Engineer: The target is a peptidase C39-like domain-containing protein from Methanosarcina.

Target sequence: MVPDEPTTETKPGVCSIYEQKSKNEIDENLKEWKKSDELTKFIESAAIKKGVNINTSVTEGDIKKLSDDLTTVATSTSKYLDTTLYGQENDHYCAPACGQMIAKYYGVTHTQNFIYQKMGPGYDIGGNVYNKNQLNYYKPTAGLNKPNSVYVTTFTFSNAVSEINNNRPFVSIKDSHSRVCSGYLSSYPDYYLAIDDPLPEDYGYSFMEGFGSEDYRVYVRS

Starting minibinder: MSEERKEEARELLRRIVRFVFRRDRDYPEFKEMAKELIEFIREIDDDDAAEAFSLLIELVRELQKDRPDPFEMYLLIERIARLLLR

Predicted complex (target, then binder):
Amino acid sequence: MVPDEPTTETKPGVCSIYEQKSKNEIDENLKEWKKSDELTKFIESAAIKKGVNINTSVTEGDIKKLSDDLTTVATSTSKYLDTTLYGQENDHYCAPACGQMIAKYYGVTHTQNFIYQKMGPGYDIGGNVYNKNQLNYYKPTAGLNKPNSVYVTTFTFSNAVSEINNNRPFVSIKDSHSRVCSGYLSSYPDYYLAIDDPLPEDYGYSFMEGFGSEDYRVYVRS
Amino acid sequence: MSEERKEEARELLRRIVRFVFRRDRDYPEFKEMAKELIEFIREIDDDDAAEAFSLLIELVRELQKDRPDPFEMYLLIERIARLLLR
């Protein structure tokens, strides 16, 4: 008879690295982009062949002004919150890193270790229970003091629009991995969420994700 | 451009938007899409083409950053779309 395995705690909030590019893979891909002026030179050559002059002094401010104009006259709608991206500090800290990002949005500086301890046991056992335990950080005054925060298992794209329009970033959970949703783009037939992902470890990465693959959400509400 | 040609450009622009939203942005894939986009830019009014080429260079510069901003890239692409699809 095989002896019973000792009861050991599984790693809290295990995040699949197979779904996320590692920092090294991102750096290697970026090296390819940076190796060559090839595409810039090709674009410049195309402009010369057309007989036009390129203005290369478009600024970040000019881009933001274009955004405002497009938002007011375009058929798509969007909003993006000014969140800070934090990478998770170990392979178990996706939820604490999301808490850190959301806290920072509200002007609160908390460490991931502090947030981990407030979320407590249960968030790290797996399954639906660990997602709900994130509320142990968000709701109490000893945490983020957002007492109307909720964990939800049924939600829509419009629910995300409502949260973001009320200036409330929230936790988007997919494949046992917590990320922050900080914005949206609605451009029929395409619907996107702005995701601040605490992976890769110590780095994090922001991207736009097509709506439809989330498993759960935690809304963070005063 | 003809309406058929505009629909082809719109489809390419959607492909480019989907590309810049991904985490895994393969350079050779973008290079081929950029070459296609340049052909559409050559077909429009010279003043609009100059602006579109400038925006495409800015898009490439953003893609070359350590952490490109996907919303800024989207806005650059939408501006190019306005010039192509007038």

Analyst: Every structure and binding outcome here is computed rather than measured.

Engineer: The first round changes the binder's R to L at position 25, Q to D at 64 and P to M at 68.

Analyst: Binder R25 hydrogen-bonds to the target's N29, W33 and Y205, Q64 bonds to W33's backbone, and P68 grazes Y205. The variant is predicted to bind far worse. L25 only rests against W33, D64 bonds to target S36 instead, and M68 meets Y205. Lost hydrogen bonds may outweigh the added packing.

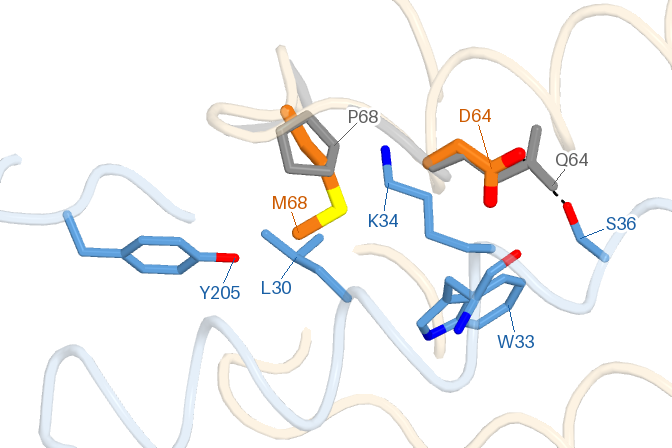
Binder Q64D and P68M near target W33, S36 and Y205, with old side chains gray, new ones orange and target residues blue. The close-ups each come from a single predicted structure, whose polar contacts are dashed; some don't hold up in repeat predictions, and the text doesn't count them.

Engineer: What about E to F at position 72?

Analyst: This glutamate, in the binder's fourth helix, lies near the target's E60. The calculation favors the mutation, making it the incumbent. F72 packs against target E60 and I63, probably relieving repulsion between two acids while adding nonpolar contact.

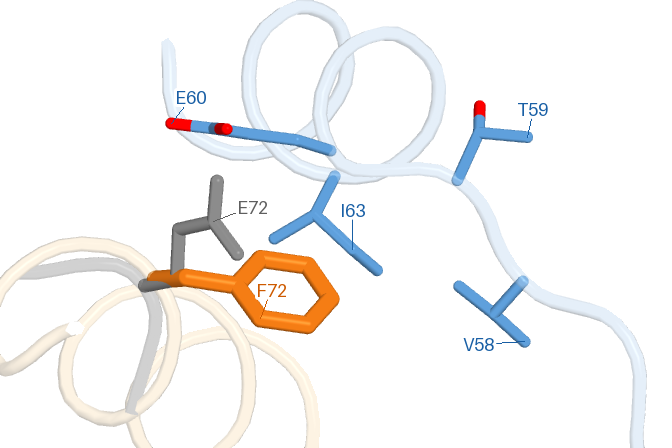
Binder E72F beside target E60 and I63.

Engineer: Next come A to V at 34, P to I at 70 and R to V at 82.

Analyst: On the target, A34 touches L39, P70 sits against F207 and M208, and R82 brushes L66. The score is essentially level, so the incumbent stays. V34 adds target I43 and V82 reaches V73, but I70 loses M208; gains and losses may cancel.

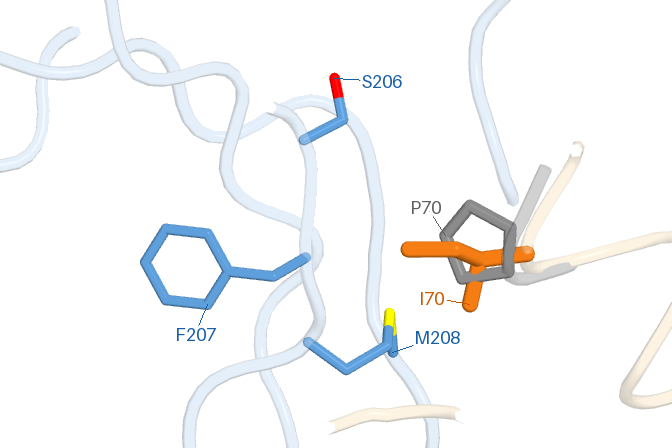
Binder P70I beside target F207 and M208.

Engineer: And I to V at 38, F to M at 71 and F to K at 72?

Analyst: Their target partners are F42 and I43 for I38, Y80 for F71, and E60 and I63 for F72. This trio is superior by the score and carries forward. V38 keeps only F42, M71 keeps Y80, and K72 keeps I63. Lysine plausibly suits the acidic neighborhood of E60, though no mutation can be credited alone.

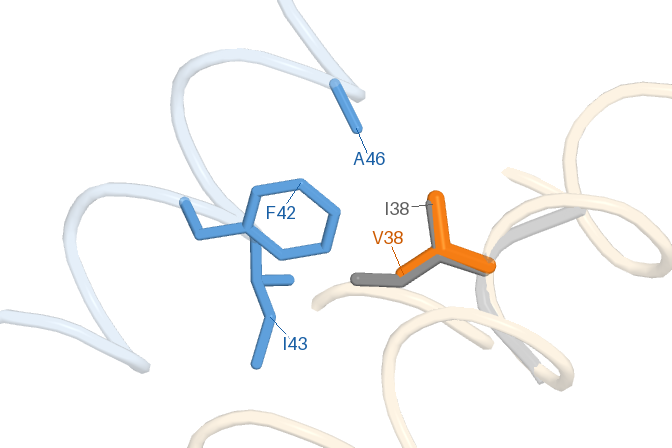
Binder I38V near target F42, I43 and A46.

Engineer: How does F to M at 21 do alone?

Analyst: In the binder's first helix, F21 nestles against target L185, Y192 and M208. Predicted binding hardly changes, and the incumbent holds. M21 gives up L185 but gains a backbone-to-backbone hydrogen bond with M208, apparently an even trade.

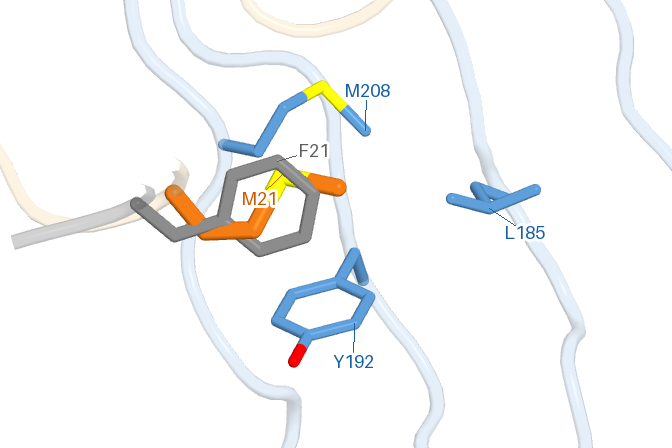
Binder F21M among target L185, Y192 and M208.

Engineer: Take R to P at 23, Y to F at 27 and L to D at 75.

Analyst: R23 contacts the target's Q20, Y205 and F207; Y27 contacts E32, W33 and E38; L75 lies along L66, S67 and L70. The calculation shows no real preference, so nothing is kept. P23 retains both aromatic partners, F27 meets W33, S36 and L39, and D75 hydrogen-bonds to S67. A salt bridge from binder K72 to target E60 may offset lost contacts.

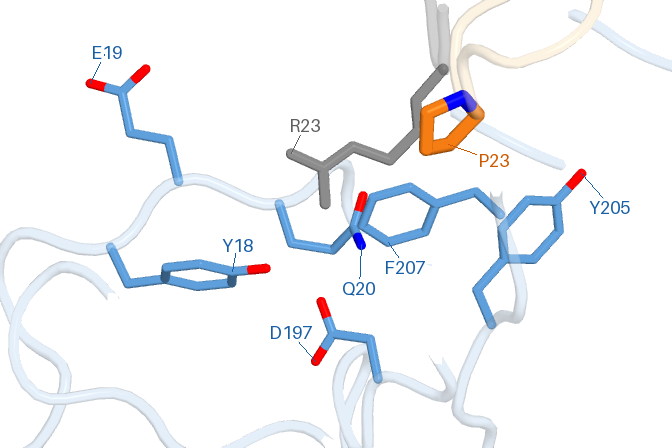
Binder R23P near target Q20, Y205 and F207.

Engineer: What of D to P at 26, Q to E at 64 and R to H at 67?

Analyst: D26 has no consistent partner, Q64 bonds to target W33's backbone, and R67 to the backbones of target Y203 and G204. The set is disfavored by the calculation. P26 skims the target, and H67 keeps both bonds while adding L85 and Y205. E64 switches its bond to S36, as aspartate did. Acidic side chains cannot normally donate to a backbone carbonyl, which might contribute.

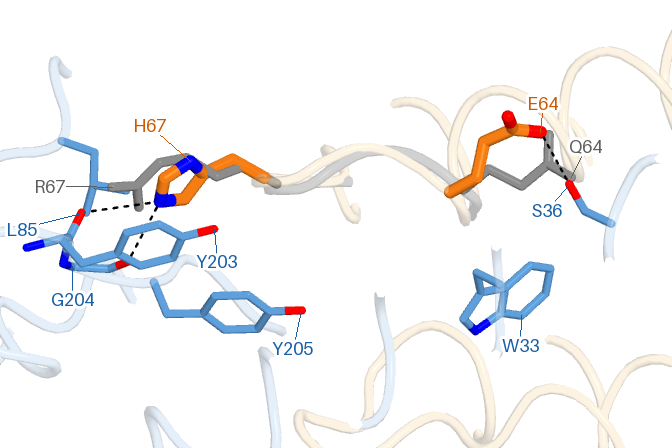
Binder R67H and Q64E with target W33, S36, L85 and Y203.

Engineer: Suppose F to M at 21 comes with R to E at 42 and D to N at 69.

Analyst: F21 has its three nonpolar partners, R42's backbone bonds to target K50, and D69 makes no lasting contact. By the score, this is inferior. M21 touches Y192 and M208 without the backbone bond, E42 keeps its bond, and N69 stays free. The charge reversal is a suspect, but the contacts offer little explanation.

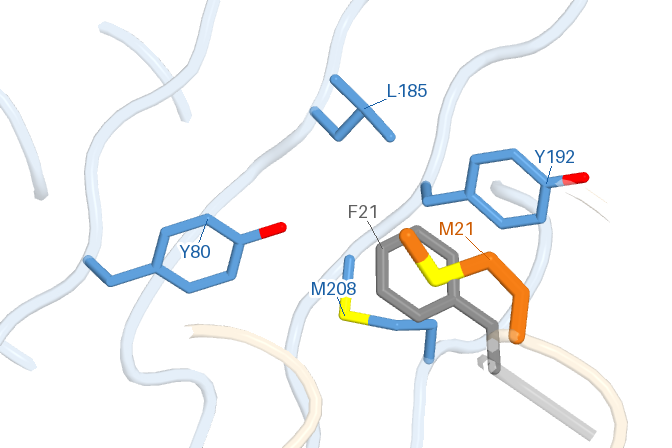
Binder F21M near target Y80, L185, Y192 and M208.

Engineer: Now K to M at 31, R to L at 67 and P to A at 70.

Analyst: K31 forms a salt bridge with target E38, R67 bonds to Y203 and G204, and P70 leans on F207 and M208. Predicted binding is much worse. M31 shifts to W33 and L39, L67 touches only Y205, and A70 scarcely reaches F207. Losing polar anchors and proline's packing together is the likely cost.

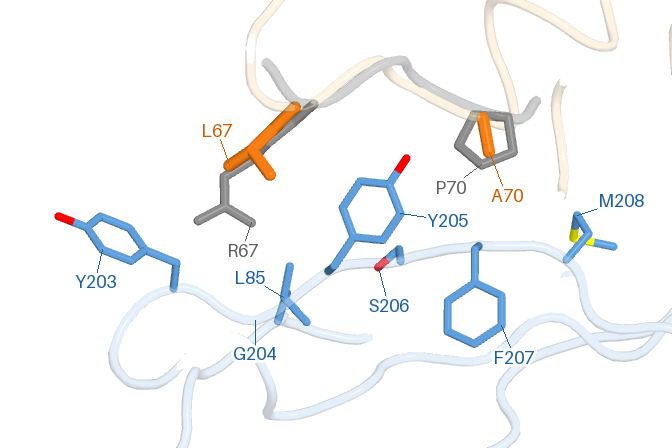
Binder R67L and P70A along target Y203 through M208.

Engineer: What happens with F to M at 21, R to H at 67 and D to N at 69?

Analyst: Again, F21 sits on target L185, Y192 and M208, R67 holds Y203 and G204, and D69 is unpartnered. Predicted to bind better, this becomes the incumbent. M21 bonds to M208's backbone, H67 bonds to Y203's and packs against L85, and N69 meets Y80. Binder R23 and R25 also gain bonds to target Y205 and S206. All three mutations appeared in losing sets, so the benefit may depend on their combination, or on leaving out their earlier companions.

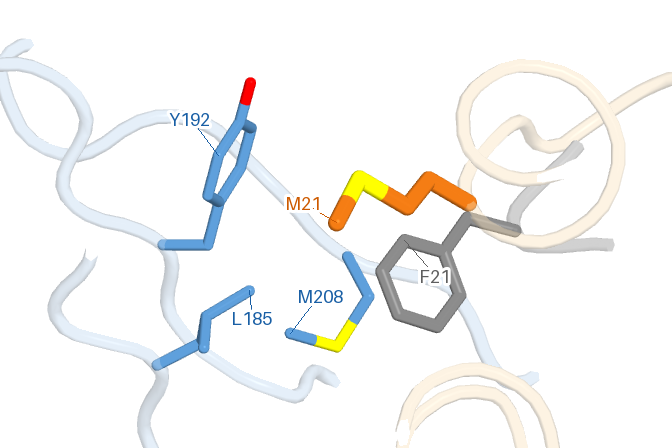
Binder F21M against target L185, Y192 and M208.

Engineer: How about F to I at 30?

Analyst: From the binder's second helix, F30 covers target W33 and L39. The score is about the same, leaving the incumbent in place. I30 keeps only W33, while salt bridges appear elsewhere, suggesting the ring is dispensable.

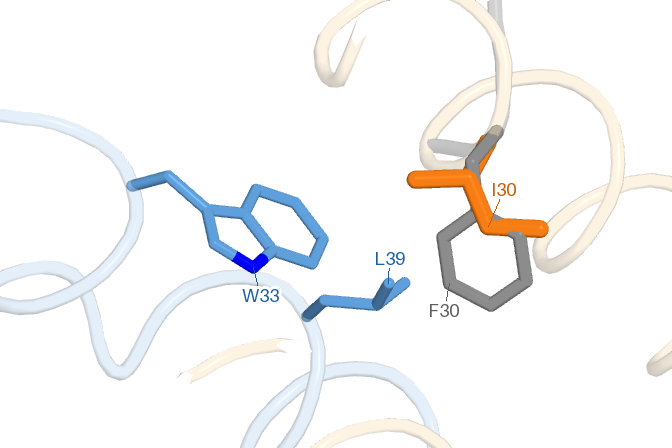
Binder F30I beside target W33 and L39.

Engineer: Consider valine in three places: I to V at 57, N to V at 69 and L to V at 76.

Analyst: On the target, I57 contacts T40, I43 and I54, N69 contacts Y80, and L76 grazes I63 and L66. The calculation disfavors the result. V57 and V69 keep their partners, and V76 rests on I63. Those contacts explain little, though a shorter side chain at 57 may fit more loosely.

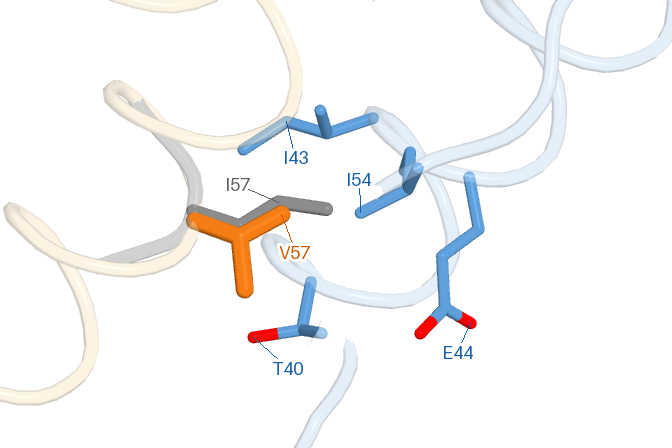
Binder I57V among target T40, I43 and I54.

Engineer: Then A to G at 49, Y to L at 74 and R to M at 82?

Analyst: These touch the target's K50, L185 and V73, respectively. The variant comes out inferior by the score. G49 nearly loses K50, L74 moves to M208, and M82 adds L70. Glycine may destabilize the binder's third helix, and losing L185 could also matter.

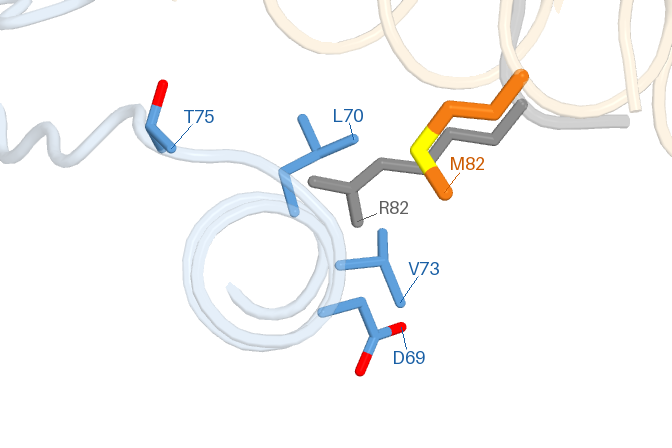
Binder R82M near target L70 and V73.

Engineer: What about R to W at 42, H to M at 67 and K to W at 72?

Analyst: R42 bonds to target K50, H67 bonds to Y203, and K72 pairs with E60 while touching I63 and Y80. This is strongly disfavored by the calculation. W42 keeps its bond and adds K49, M67 touches L85 and Y205 without a hydrogen bond, and W72 packs on E60 and I63. Extra bulk seemingly cannot replace the lost polar interactions.

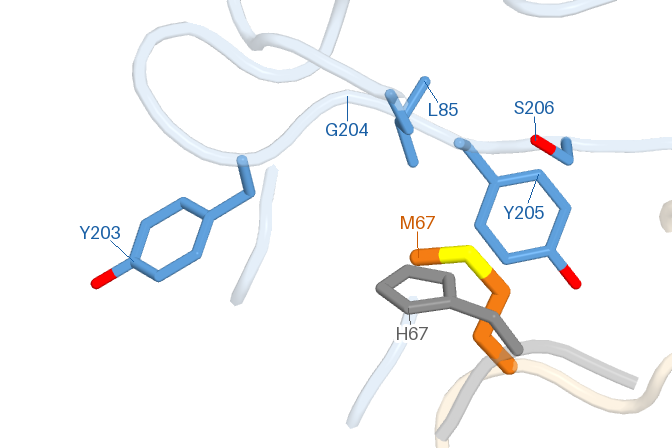
Binder H67M near target L85, Y203 and Y205.

Engineer: And Y to F at 27, S to A at 54 and Q to A at 64?

Analyst: Y27 lies against target L30 and W33, S54 bonds to N55's backbone, and Q64 to those of W33 and S36. The design is predicted to bind far worse. F27 spreads over more neighbors, but both alanines forfeit their hydrogen bonds. Since F27 also appeared in a neutral round, the alanines are likelier causes.

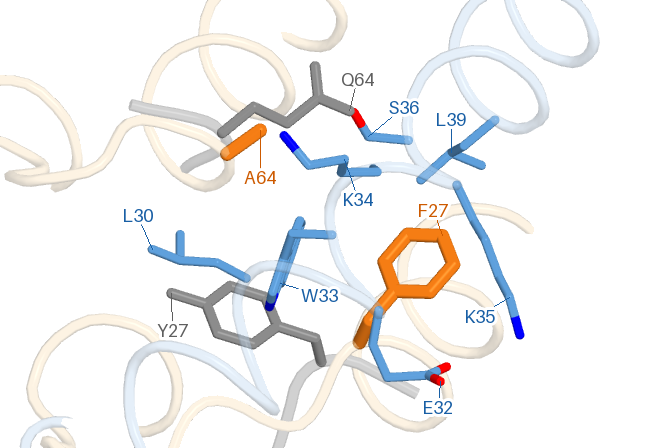
Binder Y27F and Q64A around target W33, S36 and L39.

Engineer: Which design is best overall?

Analyst: The incumbent from round ten, far superior to the start by the score, with a confidently predicted interface. It carries M21, V38, H67, N69, M71 and K72.

Final sequence: MSEERKEEARELLRRIVRFVMRRDRDYPEFKEMAKELVEFIREIDDDDAAEAFSLLIELVRELQKDHPNPMKMYLLIERIARLLLR

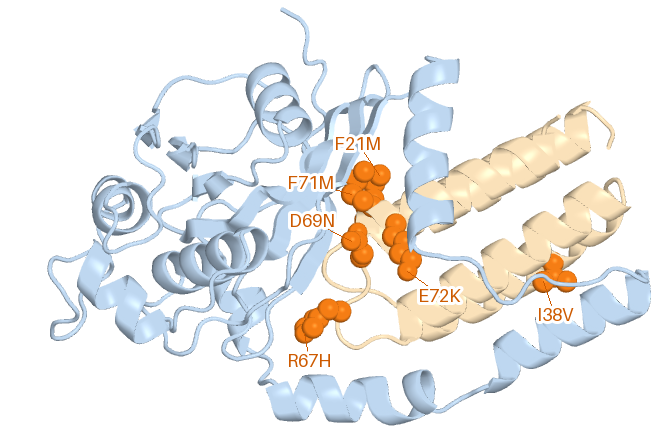
The final complex, target pale blue and binder pale orange, with side chains differing from the start as orange spheres.

Engineer: What does this target want from a binder?

Analyst: The predictions favor nonpolar packing secured by polar anchors. Binder positions 30, 34, 38, 53 and 57 cover the target's W33, L39, F42 and I43 with hydrophobic side chains, while M21, P70, M71 and Y74 cover the patch around L185 and M208.

At 72, the clearest lesson is to avoid an acid facing target E60; phenylalanine is favored over glutamate, and lysine features in the best design. Other evidence comes mostly from grouped mutations. It favors lysine at 31 facing target E38, and hydrogen-bond donors at 25, 54, 64 and 67: arginine, serine, glutamine, and histidine or arginine. Positions 21 and 30 tolerate nonaromatic hydrophobic replacements, but every set that made one of those donors nonpolar, or made 64 acidic, is predicted to bind worse.